The target was a DUF386 domain-containing protein from Bacteroidota.

Target sequence: MIIDSLNNISKYTALHPLFPKAFEYIQNLDIKNLKIGTFPIQNQDIFAIINESAMGTIKDTHLEAHNQYIDIQVPFSKTEMFGWAPRSILRNPLTEYDEIEDIQYFKDHYSFTFELQPENFVIFFPQDAHAPCLGEGNILKLVIKIKVIP

Starting minibinder: REFAELFPENPFEVPSREEKRAVAAELAEEFPELSPFDIMLLFIYLRDQIRVYRANATPEELEGFAEKAAELKEQAVEIIKEARAAQ

A model of the two together, with the target as the first chain:
């Protein structure tokens, strides 16, 4: 898991061959005129989700993990709280892995929570189980999905 | 309806993999131009949009849920098609 300011995102360019393209997309977003949707950026290798998401309580949210895509998440409208745990310690799957959404949910409790402010980002790799959108109300956020192996 | 079955009354309930596969097959039949990847984009978008709608809807707006879900589906499909045409 990587958490940093968007001002520092270029420092992570060498970690994945598709990160330069994904970071360029983030830096070129017109935050004042965001369009909600799911946008293919490069074939099936990179896509963006700009959406309002309903926030939930600890009881309502589950740790999730992905197999095929890396997440870069950026909140826009307010601070987001996440739960996190290393996937390797999870023992209680809620679902099987679902290839349609590239997702598996877990019943396990997260190891800790953290806050992510607007102007910051988080990167979740397949080994990073995370529970997004902890809180009340709704949040406008970006999720970029980047193929683990292009 | 089968599409609306992805969106149970509890907005945090997770549909089964089997339920998702059934709906994906129907969407592929309805929109033969959508790839399996485009179906994934559709599910990710709609899961969040419908959760927001149900969490904030008045009783009157909830009576229109099926119509709203269909509207959101059409909007999402158009966004995907426009993005593909620009590539």
């Amino acid at each position: 898991m990587i958490i940093d300011s968007l001002n520092n995102i270029s420092k992570y360019t060498a970690l994945h061959p598709l990160f330069p393209k994904a970071f360029e997309y983030i830096q070129n977003l017109d935050i004042k005129n965001l369009k909600i949707g799911t946008f293919p950026i490069q074939n099936q290798d990179i896509f963006a989700i700009i959406n309002e998401s309903a926030m939930g309580t600890i009881k309502d949210t589950h740790l999730e993990a992905h197999n095929q895509y890396i997440d870069i998440q950026v909140p826009f409208s307010k601070t987001e709280m996440f739960g996190w745990a290393p996937r390797s310690i999870l023992r209680n799957p809620l679902t099987e892995y679902d290839e349609i959404e590239d997702i598996q949910y877990f019943k396990d409790h997260y190891s800790f929570t953290f806050e992510l402010q607007p102007e910051n980002f988080v990167i979740f790799f397949p080994q990073d189980a995370h529970a997004p959108c902890l809180g009340e109300g709704n949040i406008l956020k970006l999720v970029i999905k980047i193929k683990v192996i292009p | 309806r089968e599409f609306a079955e992805l969106f149970p009354e509890n907005p945090f309930e997770v549909p089964s993999r089997e339920e998702k596969r059934a709906v994906a097959a129907e969407l592929a039949e309805e929109f033969p131009e959508l790839s399996p990847f485009d179906i994934m984009l559709l599910f990710i978008y709609l899961r969040d949009q419908i959760r927001v709608y149900r969490a904030n809807a008045t009783p009157e707006e909830l009576e229109g849920f099926a119509e709203k879900a269909a509207e959101l589906k059409e909007q999402a499909v158009e966004i995907i098609k426009e993005a593909r045409a620009a590539q």

All structures and binding outcomes here were computed rather than measured.

The first design put histidine in place of the binder's Tyr45. Predicted outcome: essentially no change in affinity. On helix 2, the tyrosine had rested against the target's Ile36, Gly37 and Asn51. Histidine kept the first two contacts, so the one with Asn51, including a hydrogen bond, seemed dispensable. The starting sequence remained the template, meaning the best design so far.

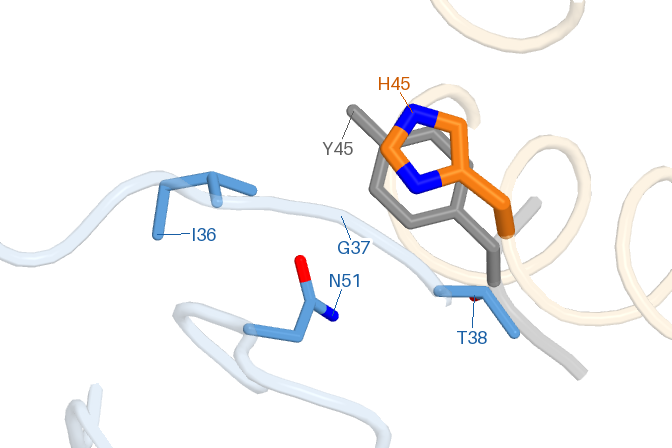
Histidine (orange) in place of the binder's Tyr45 (gray), with target Ile36, Gly37, Thr38 and Asn51 in blue. Only one of the repeated predictions is pictured each time, with dashes for its possible hydrogen bonds; only those that persist from model to model count as bonds in the text.

With tyrosine in place of Lys20, asparagine in place of Val52, threonine in place of Asn56 and serine in place of Gln87, the binder's predicted affinity shrank. Position 20, on helix 1, traded salt bridges to the target's Asp98 and Glu101 for contact with its Ile100. On helix 2, position 52 loosened its packing and position 56 lost a hydrogen bond to target Asn138. Any of these losses could have contributed.

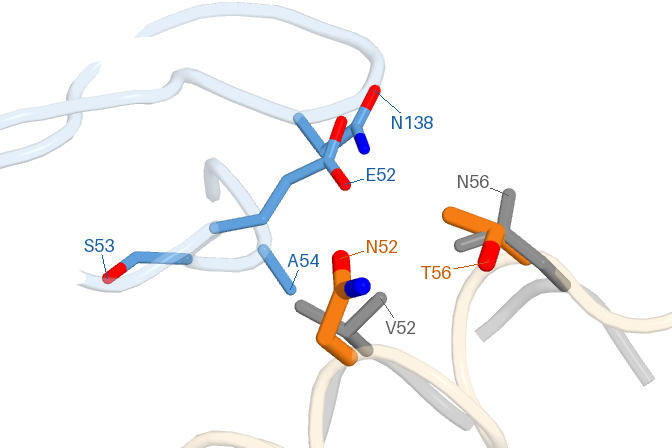
Asparagine and threonine in place of Val52 and Asn56, near target Glu52, Ser53, Ala54 and Asn138.

The bottom line on isoleucine in place of the binder's Phe37, histidine in place of Phe43, leucine in place of Ile79 and lysine in place of Arg84: predicted binding was about the same. Packing against the target's Phe47, Pro40 and Ile100 thinned, while binder Arg21 gained a salt bridge to target Asp98, which may have compensated.

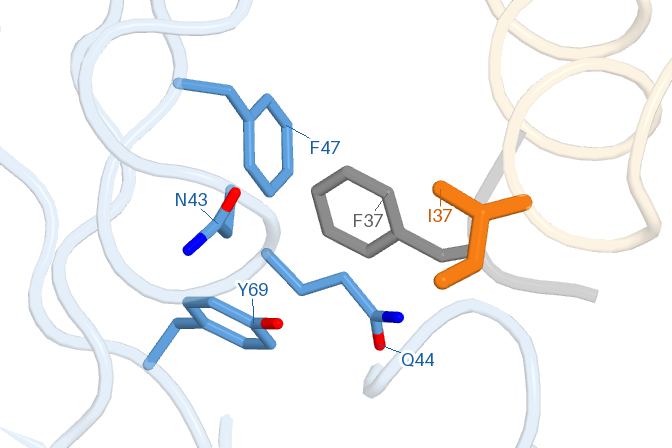
Isoleucine in place of Phe37, beside target Gln44 and Phe47.

Arginine in place of Phe37, tried alone in the template, appeared unfavorable to predicted binding. The helix 2 phenylalanine had lain against the target's Gln44 and Phe47. Arginine formed a salt bridge with target Asp45, but left Phe47 and approached the target's positive Lys147. Since the isoleucine design had also lost that ring contact without a net penalty, charge repulsion was a plausible cause.

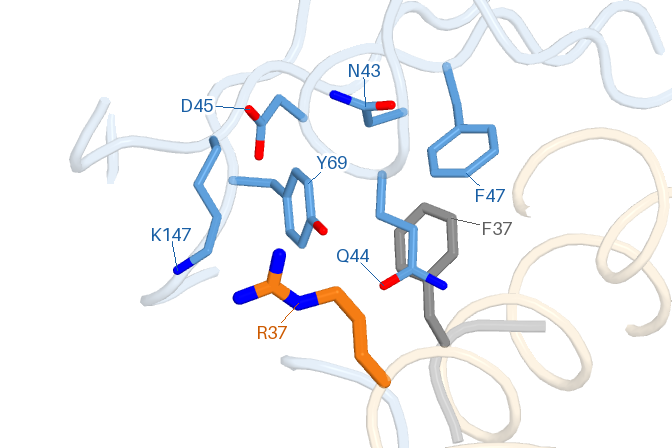
Arginine in place of Phe37, among target Gln44, Asp45, Phe47 and Lys147.

Compared with the template, the design with glutamate in place of Tyr45 ranked about equally for predicted binding. Glutamate gave up the target's Ile36 and Asn51 but stayed against its Gly37 and hydrogen bonded to its Thr38, apparently an even exchange of packing for polar contacts.

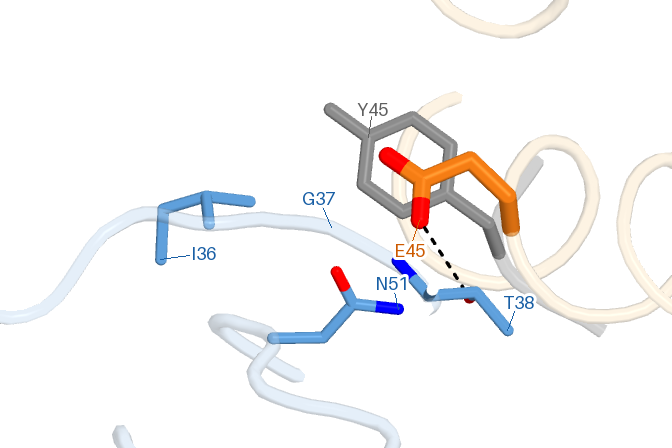
Glutamate in place of Tyr45, with target Ile36, Gly37, Thr38 and Asn51.

Next came leucine in place of Arg47, on the binder's helix 2. Predicted outcome: no real change in affinity. The salt bridge to target Glu101 disappeared, and leucine only grazed that residue. Binder Lys20 still paired with the same glutamate, perhaps making a second positive partner unnecessary.

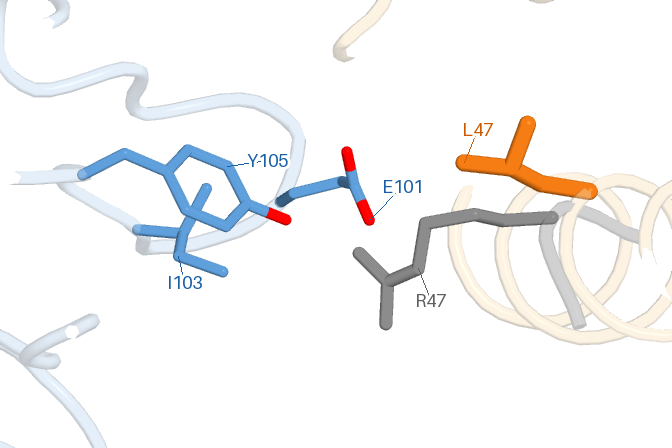
Leucine in place of Arg47, near target Glu101, Ile103 and Tyr105.

With arginine in place of the binder's Met40, computed binding strength held. This helix 2 methionine had touched the target's Phe47, Tyr69, Ile100 and Glu101, whereas arginine kept only Ile100. Its broad reach apparently contributed little, although a new hydrogen bond from binder Arg84 to the backbone of target Asn43 may have offset a loss.

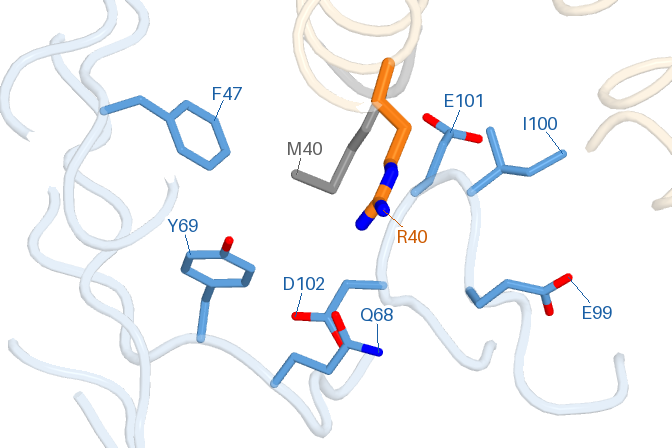
Arginine in place of Met40, with target Phe47, Tyr69, Ile100 and Glu101.

The verdict on phenylalanine in place of the binder's Arg21, histidine in place of Met40, serine in place of Tyr45 and methionine in place of Ala83: far poorer predicted binding. Position 21 lost its salt bridge to target Glu99. Histidine and serine exchanged broad packing for hydrogen bonds to target Ile100 and Thr38, respectively, and binder Phe12 moved to a different patch. Positions 40 and 45 had tolerated other single substitutions, so the lost charge or the accumulated changes may have been responsible.

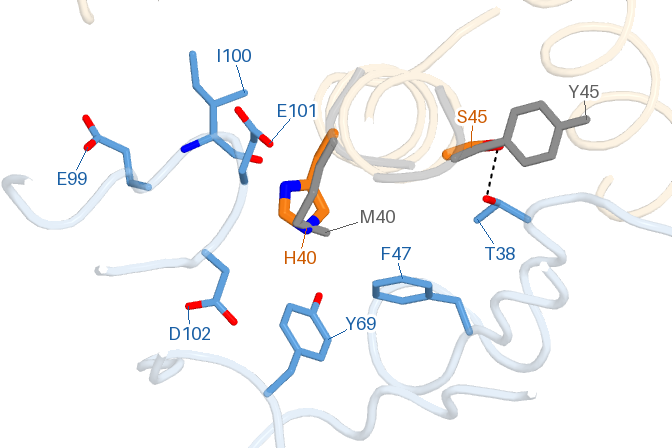
Histidine and serine in place of Met40 and Tyr45, with target Thr38, Phe47, Tyr69 and Ile100.

Lysine in place of Arg17, on the template's helix 1, seemed inconsequential for predicted binding. Arginine had bridged to the target's Glu96 and Glu99. Lysine kept the Glu99 bridge and the contact with target Asp98, suggesting that reaching both glutamates was unnecessary.

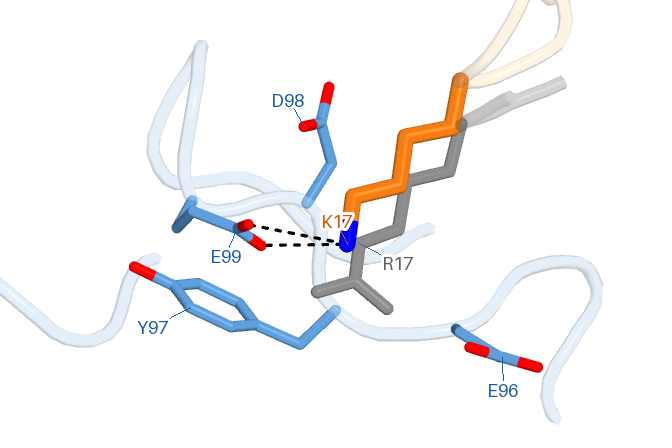
Lysine in place of Arg17, facing target Glu96, Asp98 and Glu99.

Set against the template, a design with tyrosine in place of both Leu6 and Phe12, glutamate in place of Ala22 and valine in place of Ile80 ranked higher for predicted binding. Only position 12, in a loop, had firm contact with the target. Phenylalanine had leaned on the target's Met55, Gly56 and Asp60, while tyrosine kept Asp60 and hydrogen bonded to the target backbone at Ala54 and Met55. A ring bearing a hydroxyl suits exposed backbone, making this a plausible contributor, though it was never tested alone. All four substitutions entered the template.

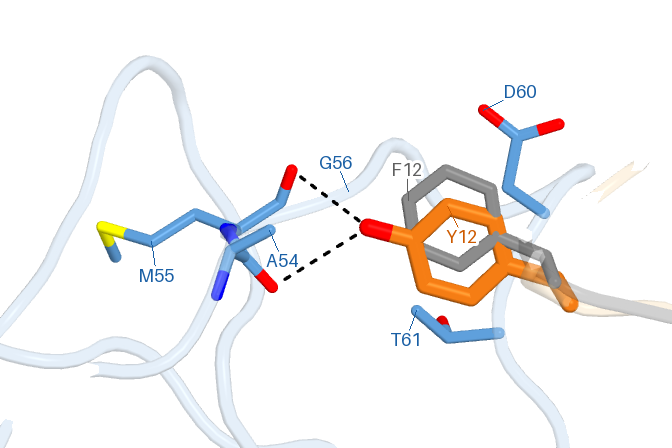
Tyrosine in place of Phe12, alongside target Ala54, Met55, Gly56 and Asp60.

Then came leucine in place of the binder's Lys20, glutamine in place of Arg21, valine in place of Ile44 and asparagine in place of Tyr45. Predicted outcome: a large loss of affinity. The two neutral helix 1 residues could not maintain their predecessors' salt bridges to the target's Asp98, Glu99 and Glu101. On helix 2, valine fell short of target Phe47 and asparagine scarcely reached the surface. Weakening charge pairing and packing together probably explained the drop.

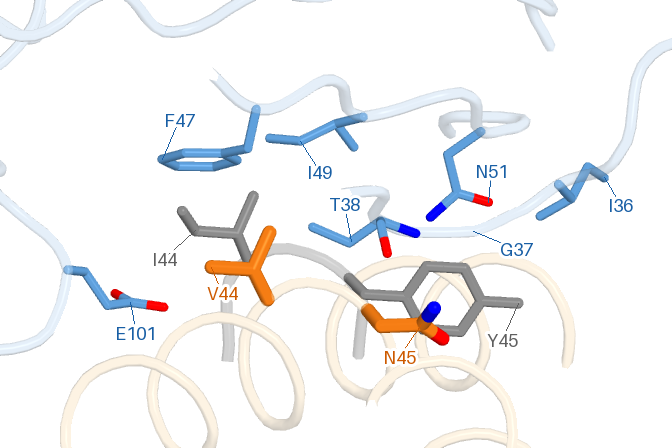
Valine and asparagine in place of Ile44 and Tyr45, near target Gly37, Thr38, Phe47, Ile49 and Asn51.

For the design with tryptophan in place of the binder's Phe37, alanine in place of Leu42, leucine in place of Tyr45 and lysine in place of Ile79, predicted binding strength grew. Tryptophan offered a larger ring to the same target residues, Gln44 and Phe47, and leucine retained most of tyrosine's packing. Position 79, on helix 3, shifted from the target's Gly37 to its Ile36, while position 42 made no lasting contact before or after. The contacts did not single out a cause, and the whole set was carried forward.

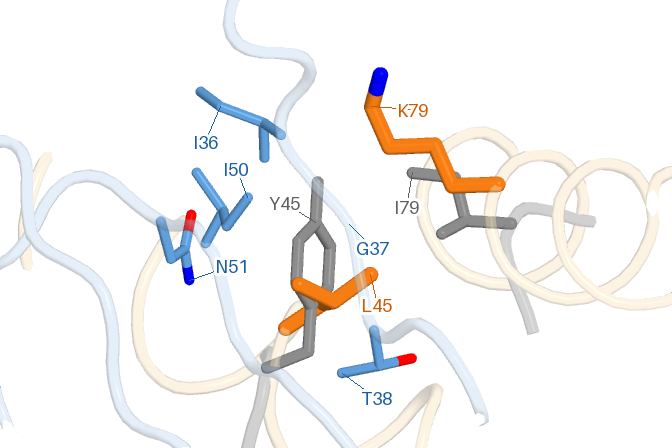
Leucine and lysine in place of Tyr45 and Ile79, with target Ile36, Gly37, Thr38 and Asn51.

The upshot of lysine in place of the binder's Tyr12, tyrosine in place of Arg17, aspartate in place of Asn56 and leucine in place of Gln87: much poorer predicted binding. The complex could not be modelled reliably, so the new contacts were unknown. The replaced residues had supplied hydrogen bonds to the target's Met55 and Asn138, salt bridges to its Glu96 and Glu99, and contact with its Pro40.

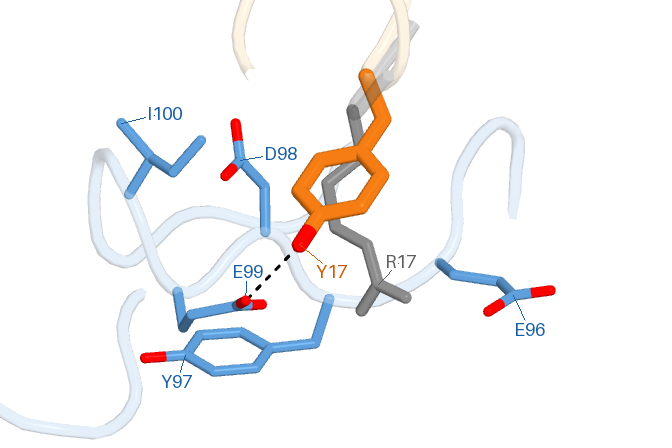
Tyrosine in place of Arg17, shown with target Glu96, Asp98 and Glu99.

Leucine in place of Asp48, on the template's helix 2, appeared favorable to predicted binding. Aspartate had hydrogen bonded to target Asn51, and leucine nestled against it instead. Nearby, binder Leu41 gained a backbone hydrogen bond to the target's Thr38 and contact with its Pro40. Burying a carboxylate carries a desolvation cost, so a nonpolar side chain may have suited this spot better. This design became the template.

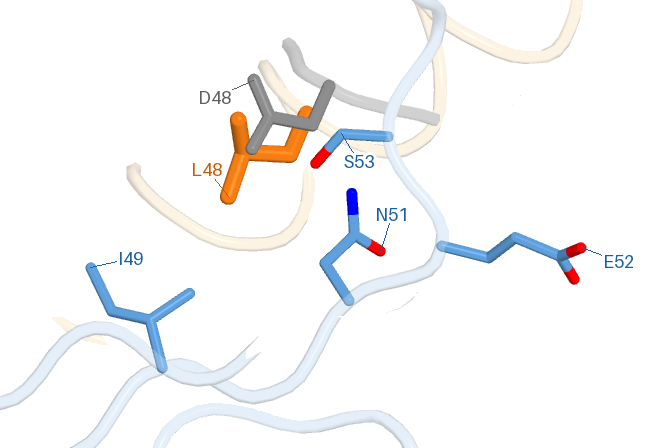
Leucine in place of Asp48, beside target Ile49, Asn51, Glu52 and Ser53.

Against that template, glutamine in place of Leu41 ranked lower for predicted binding. Glutamine still touched the target's Phe47 and hydrogen bonded to its Thr38, but lost its Pro40. The binder's C-terminal end also shed contacts with target Phe39 and Pro40. Leucine's nonpolar bulk probably fitted this patch better and helped seat helix 3.

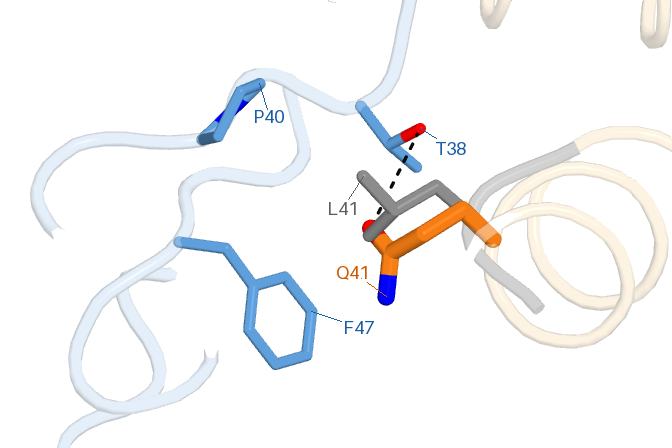
Glutamine in place of Leu41, among target Thr38, Pro40 and Phe47.

Another design put arginine in place of the binder's Lys20, lysine in place of Arg21, leucine in place of Ile44 and histidine in place of Asn56. Predicted outcome: a steep loss of affinity. Position 20 kept its salt bridges and position 56 its hydrogen bond, but position 21 lost its bridge to target Glu99. Leucine stayed on the target's Phe47 while leaving its Thr38 and Ile49 for Glu101. With charge essentially conserved, side chain shape may have mattered.

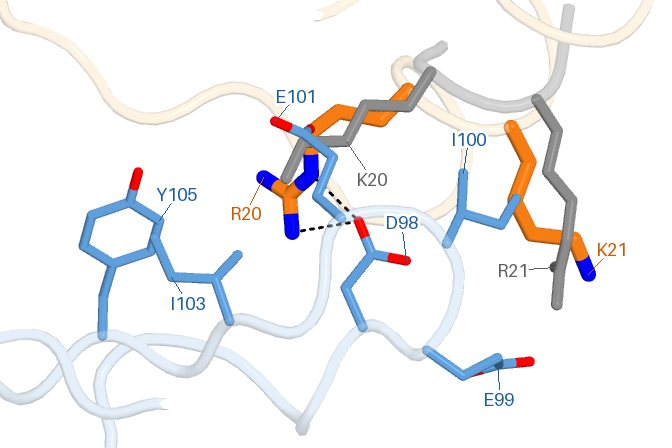
Arginine and lysine in place of Lys20 and Arg21, facing target Asp98, Glu99, Ile100 and Glu101.

With leucine in place of the binder's Arg21, asparagine in place of Trp37, isoleucine in place of Leu41 and tyrosine in place of Leu45, predicted binding strength shrank sharply. No trustworthy bound arrangement emerged to explain why. The design had removed a charged partner of target Glu99 and altered two residues that covered target Phe47.

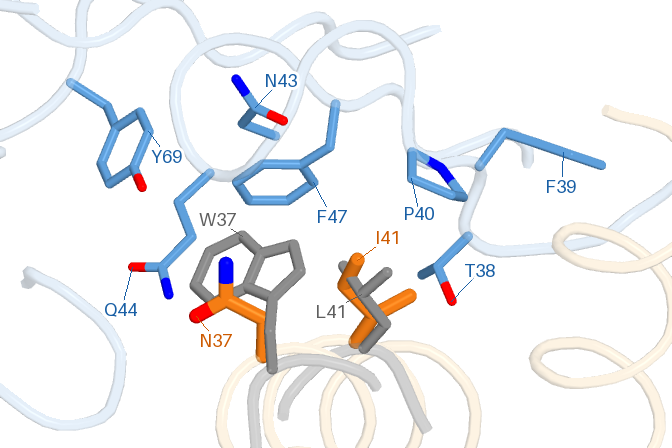
Asparagine and isoleucine in place of Trp37 and Leu41, overlaid on the template's pose near target Thr38, Pro40, Gln44 and Phe47.

The bottom line on valine in place of the binder's Arg17, lysine in place of Arg21, asparagine in place of Arg47 and arginine in place of Val52: predicted binding was essentially unaffected. The three replaced arginines had bridged to the target's Glu99 or Glu101, and those links vanished. A new bridge from binder Arg52 to target Glu52 may have compensated. Lysine at position 21 was therefore tolerable in at least one setting. The template stayed as it was.

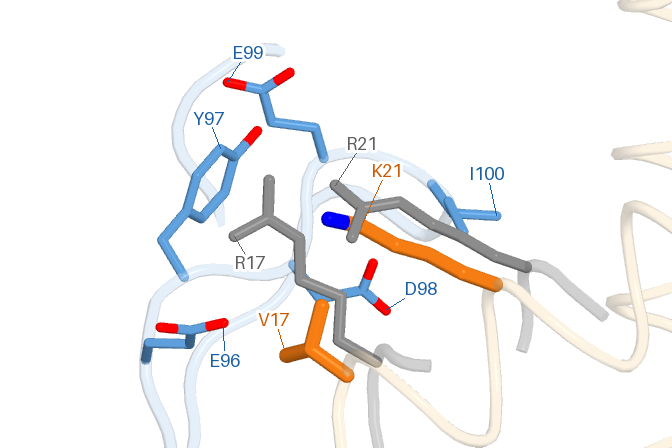
Valine and lysine in place of Arg17 and Arg21, near target Glu96, Asp98, Glu99 and Ile100.

The best design overall was the one that introduced leucine in place of Asp48. It also carried Tyr6, Tyr12, Glu22, Trp37, Ala42, Leu45, Lys79 and Val80, ranked far above the start for predicted binding, and had a confidently modelled interface.

Final sequence: REFAEYFPENPYEVPSREEKREVAAELAEEFPELSPWDIMLAFILLRLQIRVYRANATPEELEGFAEKAAELKEQAVEKVKEARAAQ

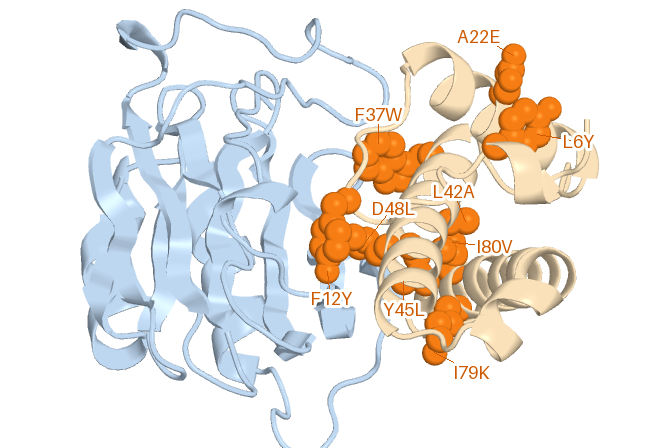
The final complex, with the target pale blue, the binder pale orange and side chains that differ from the start as orange spheres.

Taken together, the predictions favored a largely nonpolar face on the binder's helix 2. Single substitutions supported leucine over glutamine at position 41, against the target's Thr38, Pro40 and Phe47, and leucine over aspartate at 48, against its Asn51. Binder position 37 accepted aromatic or aliphatic side chains, but arginine, close to target Lys147, was one to avoid. Positions 40, 45 and 47 were forgiving when changed individually.

Evidence from combined substitutions was less certain. It favored binder Tyr12 against the target backbone near Met55, binder Ile44 over target Phe47 and Ile49, and binder Asn56 as a hydrogen bond partner for target Asn138. It also favored positive charge on helix 1, particularly Lys20 facing the target's Asp98 and Glu101. Some salt bridges were expendable, but the predictions generally went against designs that disturbed this charge pairing and the central packing of helix 2 at once.